The target is a KTSC domain-containing protein from Halobacteria, possibly a single domain of it: MNREPVSSSNLSSVGYDQSNQILEIEFHGGRVYQYFDVPSRVHQALMNASSHGKYFHRNIKDNYNYNQIR

The starting antibody Fv, numbered sequentially along its heavy (H:) and light (L:) chains, with unprefixed residues belonging to the target: VH: EVQLVESGGGLVQPGGSLRLSCEASEIGFRFKTLNWVRQAPGKGLEWVSIILYDGDTDYADSVKGRFTISRDNSKNTMYLQMNSLRAEDTAVYYCARLDGYFAKIFWGQGTLVTVSS VL: QSVLTQPPSVSAAPGQKVTISCSGSSSNIDDAVISWYQQLPGTAPKLLIYDTSKRPSGIPDRFSGSKSGTSATLGITGLQTGDEADYYCGTIDLKTGLIVFGGGTKLTVL

Co-folded model of the target and the binder:
């Protein structure tokens, strides 16, 4: 999955698979997680947030099933 | 500059229908969120409808049940089907594309819809 | 009833500085990035500022954007008569995912 770099203290890059609704996040330090069943509105909101890390913590971290893939 | 071209506006009687089109000139259309935004004469911008890149849609309360947004990614085109038109729908209708996610919206030139008896 | 509040008008002389405010909420200003649009008479809106403070190519640095809390500000220095236009703030409300606009501010250059 292609990811775009983001300017964030916690997140390094963000990718989204719109066909499968998978949000993929690389954190600083190199760990990568996939979050499942994430609607495009949530991905859009994350990418339009002034703080990606704050939005992720409040709205994504505990609201979607996930798997660490690296 | 991104090129967005609206068409399909015109004069129509109350209760009539029109279909607006917005054609984009660039690759990557399927990844963009698209909106219709209208501006009545002498008034401000009013959001009308959205279609996101996963096909999710929404509408302003004033147009729900009457207007339908759609997109054809193979033609780089967004549509607005407008039914049961009313005088208060008179406006210039703009295609507005969210690009780059940073509240970065690009606009077409608009197409005028006049609803008058 | 715009979701975001802007003054209806501002004015200043050529060469002067003006600021235009845009007030909203946590979900549509404080937590979100802001854009600004210039609408010259008889034309479509044009992107002026994105990502709260960034200028697209071709926009001079006398246009600036910032925010503090639930208020965003467009700054224009070195005013020219060609700056006479309507200015709109815009954002994506993070709760709804929908575009919201201010009511617009008419800038008159006297």
């Amino acid at each position: 999955m292609n990811r775009e770099p983001v300017s964030s203290s916690n997140l390094s890059s963000v990718g989204y698979d719109q066909s499968n609704q998978i949000l993929e996040i690389e954190f600083h330090g190199g760990r990568v997680y996939q979050y499942f069943d994430v609607p495009s509105r949530v991905h859009q909101a994350l990418m339009n947030a002034s703080s990606h890390g704050k939005y992720f913590h409040r709205n994504i971290k505990d609201n979607y099933n996930y798997n660490q893939i690296r | 500059e991104v090129q967005l071209v609206e068409s399909g506006g015109g004069l129509v009687q109350p209760g009539g229908s029109l279909r607006l089109s917005c054609e984009a000139s660039e690759i990557g259309f399927r990844f963009k969120t698209l909106n219709w935004v209208r501006q009545a004469p002498g008034k401000g911008l009013e959001w009308v409808s959205i279609i996101l890149y996963d096909g999710d849609t929404d509408y302003a309360d004033s147009v729900k049940g009457r207007f339908t947004i759609s997109r054809d990614n193979s033609k780089n085109t967004m549509y607005l089907q407008m039914n049961s038109l009313r005088a208060e729908d008179t406006a210039v209708y703009y295609c507005a594309r969210l690009d780059g996610y940073f509240a970065k919206i690009f606009w077409g030139q608009g197409t005028l819809v006049t609803v008058s008896s | 009833q715009s979701v975001l509040t802007q003054p209806p008008s501002v004015s200043a002389a050529p060469g002067q500085k003006v600021t235009i405010s845009c007030s909203g909420s946590s979900s549509n200003i404080d937590d979100a990035v802001i854009s600004w649009y210039q609408q010259l008479p008889g034309t479509a809106p044009k992107l002026l500022i994105y990502d709260t403070s960034k200028r697209p190519s071709g926009i001079p640095d006398r246009f600036s954007g910032s925010k503090s809390g639930t208020s965003a500000t467009l700054g224009i220095t070195g005013l020219q008569t060609g700056d006479e236009a309507d200015y709109y703030c815009g954002t994506i409300d993070l709760k709804t995912g929908l575009i919201v606009f201010g009511g617009g501010t008419k800038l008159t250059v006297l």

All structures and outcomes here come from computational predictions assessed at the interface, not from measurements.

## Mutant 1

What happens when H:Phe102 in CDR-H3 is changed to Gly?

The modelled interface improves greatly. The ring only grazes Met47 and Asn48, whereas the glycine backbone hydrogen-bonds to Asn48, although H:Leu52 loses contact with Gln44. Removing an underused ring probably lets the loop settle against the helix. This mutant becomes the reference.

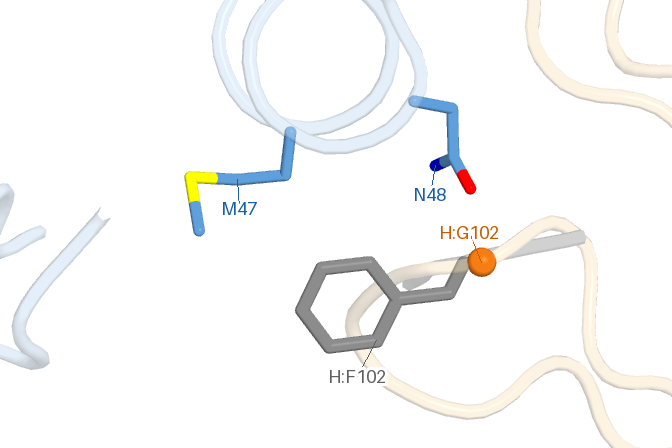
H:Phe102 to Gly near Met47 and Asn48, with the old side chain gray, the new residue orange and target residues blue. These views use one predicted model apiece and draw its polar contacts as dashes; the discussion ignores those that don't recur across predictions.

## Mutant 2

How does H:Arg30 to Leu, in CDR-H1, compare?

It scores about level with the reference, which stays. Arginine's backbone hydrogen-bonds to Gln18, while leucine merely brushes that residue. Neither the bond nor the charge appears essential.

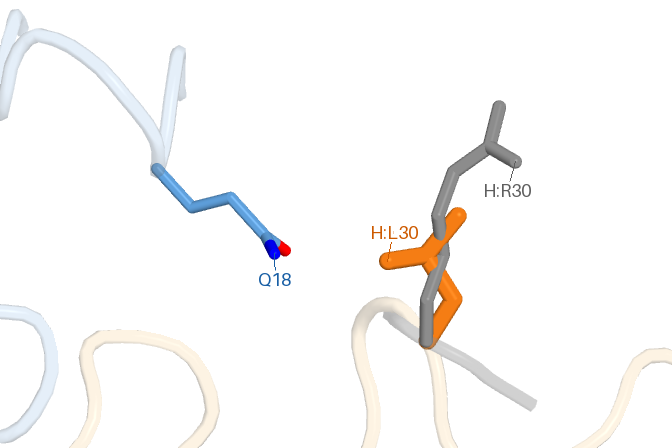
H:Arg30 to Leu beside Gln18.

## Mutant 3

What does H:Tyr53 to Ser do in CDR-H2?

The calculation is essentially indifferent, so the reference stands. Tyrosine lies against Tyr16, Gln18 and Ser40 and hydrogen-bonds to Gln18, Ser40, His43 and Gln44. Serine retains only contact with Gln18 and a bond to Ser40, and bonds from H:Arg30, H:Asp54 and L:Thr96 also disappear. The contacts do not explain why so much loss costs so little.

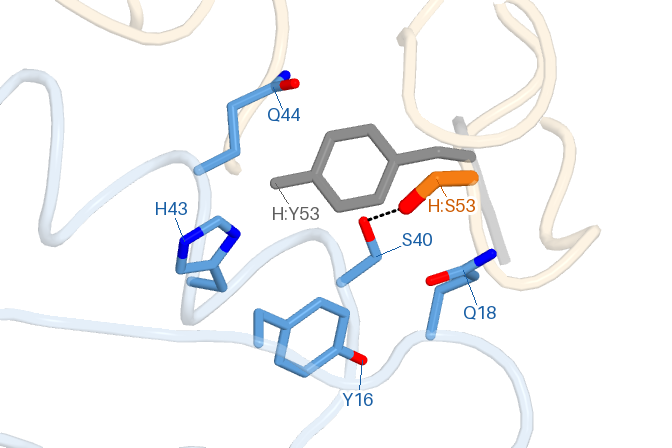
H:Tyr53 to Ser with Tyr16, Gln18, Ser40, His43 and Gln44.

## Mutant 4

How does L:Gly97 to Ile fare in CDR-L3?

It is disfavored by the calculation and set aside. Glycine's backbone bond to Gln44 gives way to side-chain contact with Arg41 and Ala45. H:Tyr53 also loses its bond to Gln44, and the light chain's contacts with Ser50 rearrange. A branched side chain may keep the loop from approaching the helix closely.

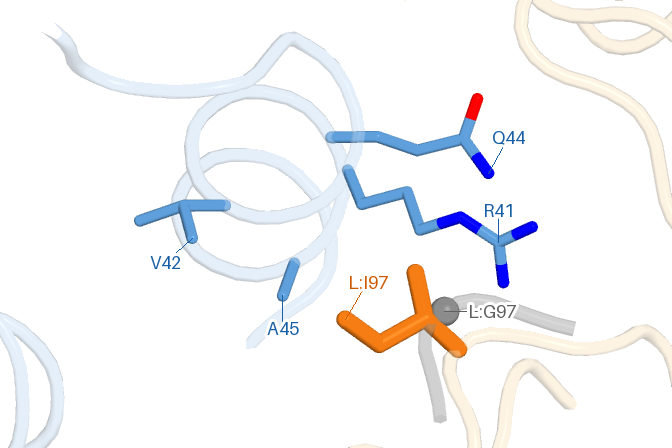
L:Gly97 to Ile near Arg41, Val42, Gln44 and Ala45.

## Mutant 5

What follows from L:Ile92 to Thr, also in CDR-L3?

The modelled interface deteriorates sharply, and the reference is kept. Both side chains rest against Asn48, but with threonine the bond from H:Gly102 to Asn48 is lost. Isoleucine's larger nonpolar surface may hold Asn48 in position for the heavy chain.

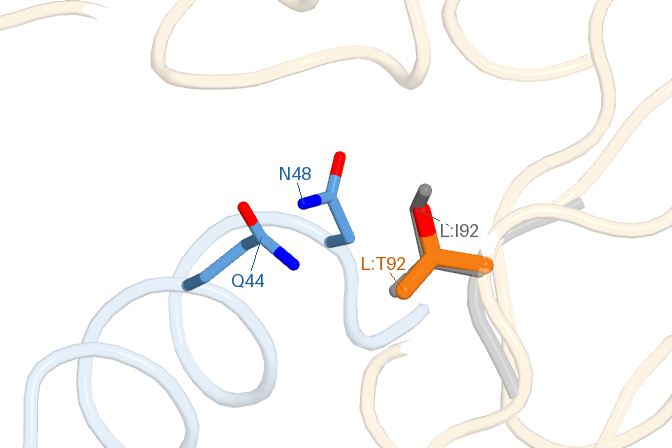
L:Ile92 to Thr beside Gln44 and Asn48.

## Mutant 6

What is the effect of L:Thr96 to Ile in the same loop?

This mutant scores below the reference and is dropped. Either residue bonds to Arg41 through its backbone. Elsewhere, H:Leu52 regains contact with Gln44, while H:Thr57 loses its backbone bond to Arg41. The new side chain finds nothing on the target to cover, so the position may prefer a polar group.

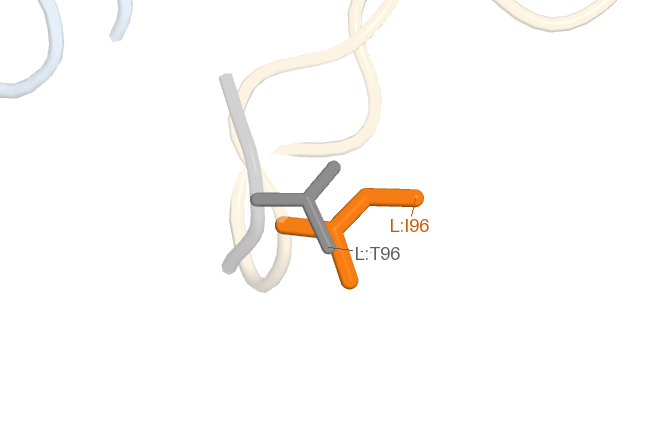
Close-up of L:Thr96 to Ile, with no target residue near enough to be drawn.

## Mutant 7

How does the calculation treat H:Gly100 to Pro in CDR-H3?

It strongly disfavors the mutation, so glycine stays. Glycine hardly reaches Met47 and Asn48, while proline's backbone gains a hydrogen bond to Asn48. That gain cannot explain the outcome; proline's rigid ring may strain a loop that needs glycine's freedom.

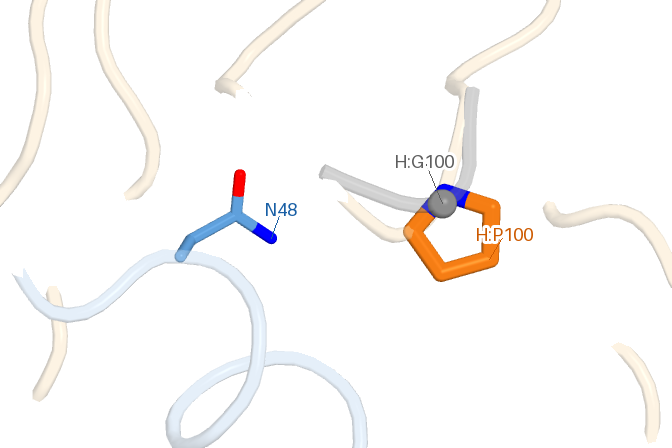
H:Gly100 to Pro next to Asn48.

## Mutant 8

What about the neighboring mutation, H:Tyr101 to Arg?

It is expected to help. In the reference, tyrosine only skims Met47 and Asn48. Arginine lies along Met47, forms a salt bridge with Glu4 and hydrogen-bonds to the backbone of Pro5. Its length and positive charge appear to engage the target's N-terminal loop, outweighing the lost bond from L:Thr96 to Arg41. The reference now carries both H:Gly102 and H:Arg101.

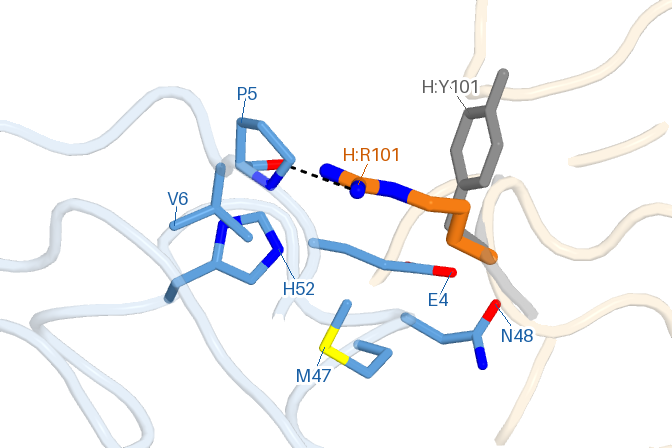
H:Tyr101 to Arg with Glu4, Pro5, Val6, Met47, Asn48 and His52.

## Mutant 9

What happens with H:Leu52 to Lys in CDR-H2?

The mutant scores far below the reference and is discarded. Leucine sits against Ser40 and Arg41, but the lysine mutant cannot be placed reliably on the target, so its contacts are unknown. A positive charge beside Arg41, replacing a nonpolar surface, is a plausible cause.

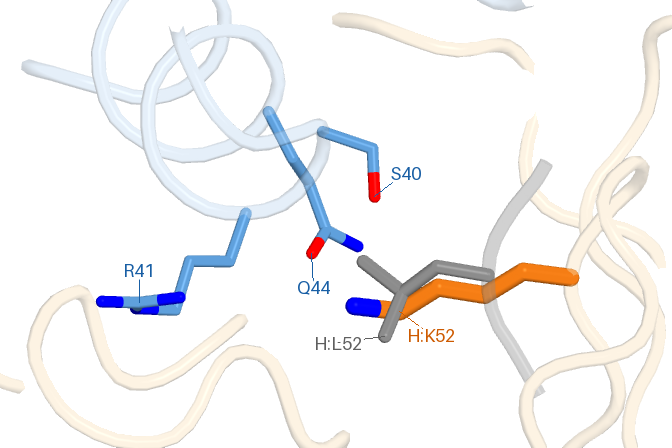
H:Leu52 to Lys near Ser40, Arg41 and Gln44.

## Mutant 10

How does L:Leu94 to Tyr turn out in CDR-L3?

It is expected to hurt considerably, so leucine remains. Leucine nestles among Ala45, Ala49 and Tyr55. Tyrosine keeps the latter pair but loses Ala45, and L:Asp31 gives up a backbone bond to Ser50. The long, flat ring probably fits this nonpolar patch poorly.

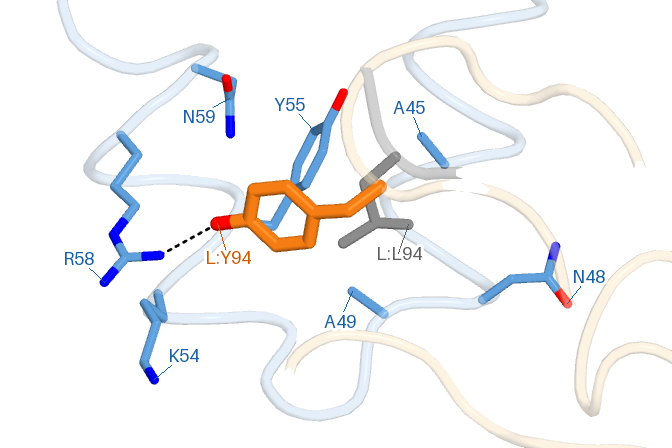
L:Leu94 to Tyr with Ala45, Asn48, Ala49, Lys54, Tyr55, Arg58 and Asn59.

## Mutant 11

What does L:Ile92 to Gly do?

The calculation heavily disfavors it, and the reference holds. The side chain that supports Asn48 is gone, and no trustworthy binding arrangement emerges. Together with the threonine mutant, this suggests that the position needs nonpolar bulk.

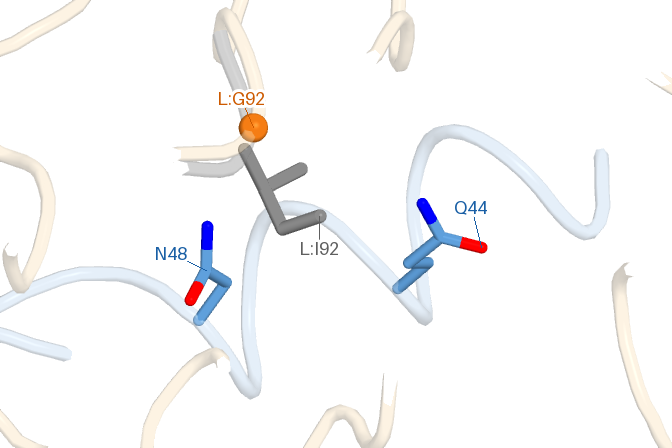
L:Ile92 to Gly near Gln44 and Asn48.

## Mutant 12

How does H:Leu52 to Thr compare with the reference?

It scores lower and is not kept. Threonine trades leucine's close fit against Ser40 and Arg41 for a hydrogen bond to Ser40. L:Thr96 recovers its bond to Arg41, but H:Thr57 loses its own, and H:Tyr53 loses its bond to Gln44. A small polar group seems a poor substitute for nonpolar coverage.

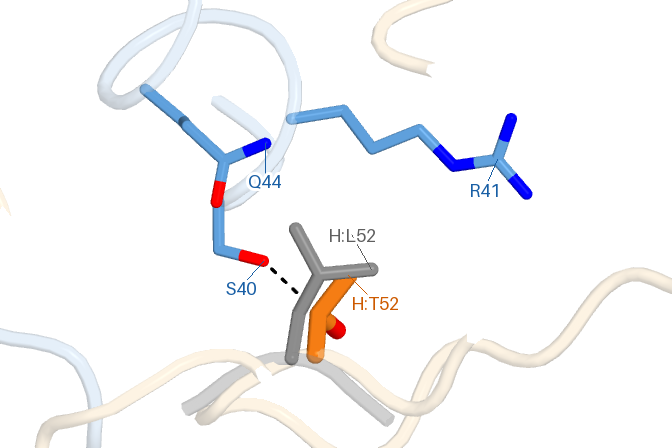
H:Leu52 to Thr beside Ser40, Arg41 and Gln44.

## Mutant 13

What results from H:Thr33 to Tyr in CDR-H1?

The modelled interface deteriorates badly, so threonine is retained. Both residues touch Gln44, but the hydrogen bond moves from Gln44 to His43. H:Arg30 and H:Phe31 lose their hold on Gln18, and H:Tyr53 parts from Tyr16. The larger ring may push the neighboring loops out of place.

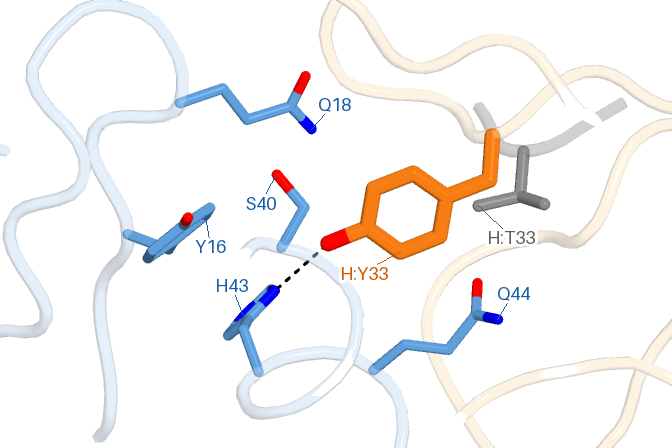
H:Thr33 to Tyr with Tyr16, Gln18, Ser40, His43 and Gln44.

## Mutant 14

How does H:Leu52 to Phe fare?

It is favored by the calculation. Phenylalanine keeps leucine's contacts with Ser40 and Arg41 and extends to Gln44. Nearby, H:Asp54 and L:Thr96 gain backbone bonds to Ser40 and Arg41 respectively, while H:Tyr53, H:Thr57 and H:Asp58 each give up some contact with that pair. Given the lysine and threonine results, broad nonpolar coverage of the helix is the likely benefit. H:Phe52 joins the reference.

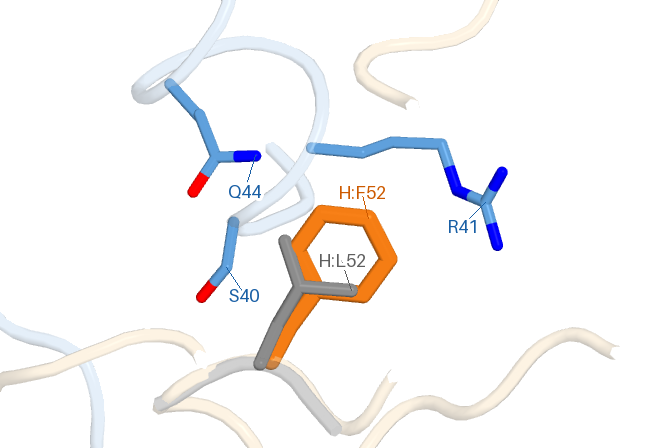
H:Leu52 to Phe against Ser40, Arg41 and Gln44.

## Mutant 15

What is the effect of L:Thr96 to Asp?

The modelled interface is about as good as before, and the reference is unchanged. The backbone bond to Arg41 persists, but the new carboxylate forms no salt bridge. Since isoleucine scores lower, the position seems to tolerate polar side chains better than nonpolar ones.

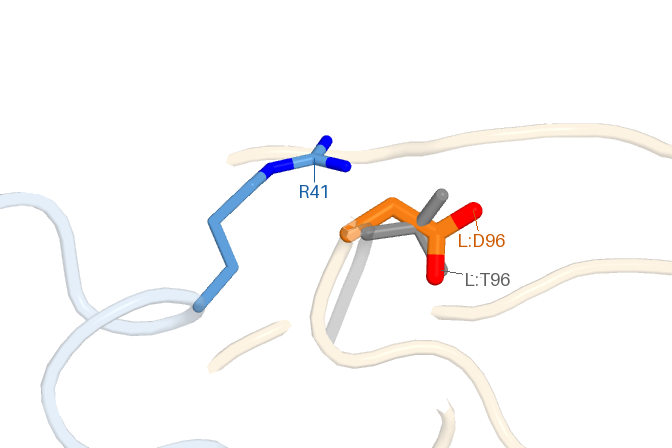
L:Thr96 to Asp near Arg41.

## Mutant 16

What happens when H:Arg101 is changed to Thr?

The mutation is expected to hurt, so arginine stays. Threonine still meets Met47 but loses the salt bridge to Glu4 and the bond to Pro5. As tyrosine also scores below arginine, reaching the N-terminal loop with a positive charge is probably what counts.

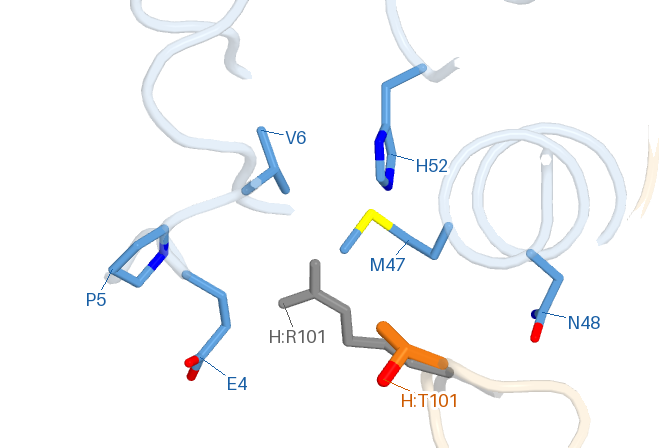
H:Arg101 to Thr with Glu4, Pro5, Val6, Met47, Asn48 and His52.

## The resulting design

The best design is mutant 14, which combines H:Phe102 to Gly, H:Tyr101 to Arg and H:Leu52 to Phe. It scores far above the start, and its interface is predicted with confidence.

Its sequence is: VH: EVQLVESGGGLVQPGGSLRLSCEASEIGFRFKTLNWVRQAPGKGLEWVSIIFYDGDTDYADSVKGRFTISRDNSKNTMYLQMNSLRAEDTAVYYCARLDGRGAKIFWGQGTLVTVSS VL: QSVLTQPPSVSAAPGQKVTISCSGSSSNIDDAVISWYQQLPGTAPKLLIYDTSKRPSGIPDRFSGSKSGTSATLGITGLQTGDEADYYCGTIDLKTGLIVFGGGTKLTVL

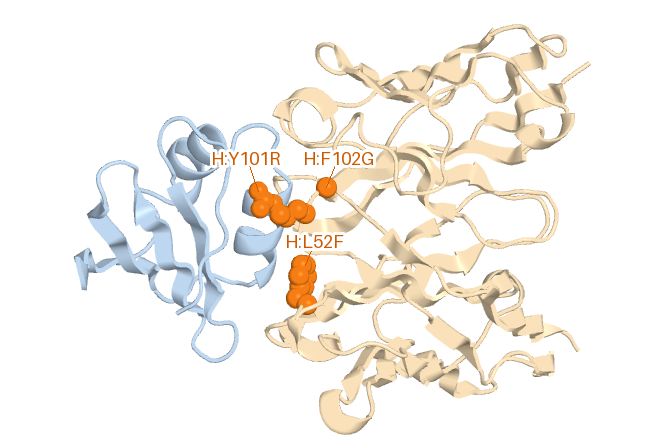
The whole final complex, with the target pale blue, the binder pale orange and the side chains that differ from the start as orange spheres.

## What this target wants

The predictions favor a binder that closely follows the helix from Ser40 to Asn48. At its start, they favor a broad nonpolar side chain at H:52, with Phe ahead of Leu and both ahead of Thr or Lys. H:Asp56 and H:Asp58 pair with Arg41, though neither is tested by mutation. Around Gln44, the preferred residues are small: Thr at H:33 and Gly at L:97.

At the helix's other end, the calculation favors nonpolar Ile at L:92 against Asn48, flexible glycines at H:100 and H:102, and a long, positive Arg at H:101 reaching Glu4. Compact, nonpolar L:Leu94 suits the patch of Ala45, Ala49 and Tyr55. L:Asp31, also untested, pairs with Lys54 and Arg58.

H:30 and H:53 tolerate the substitutions tried, and L:96 accepts polar Thr or Asp better than Ile. The predictions argue against added bulk at H:33, L:94 and L:97, proline at H:100, a smaller side chain at L:92, and a positive charge at H:52 beside Arg41.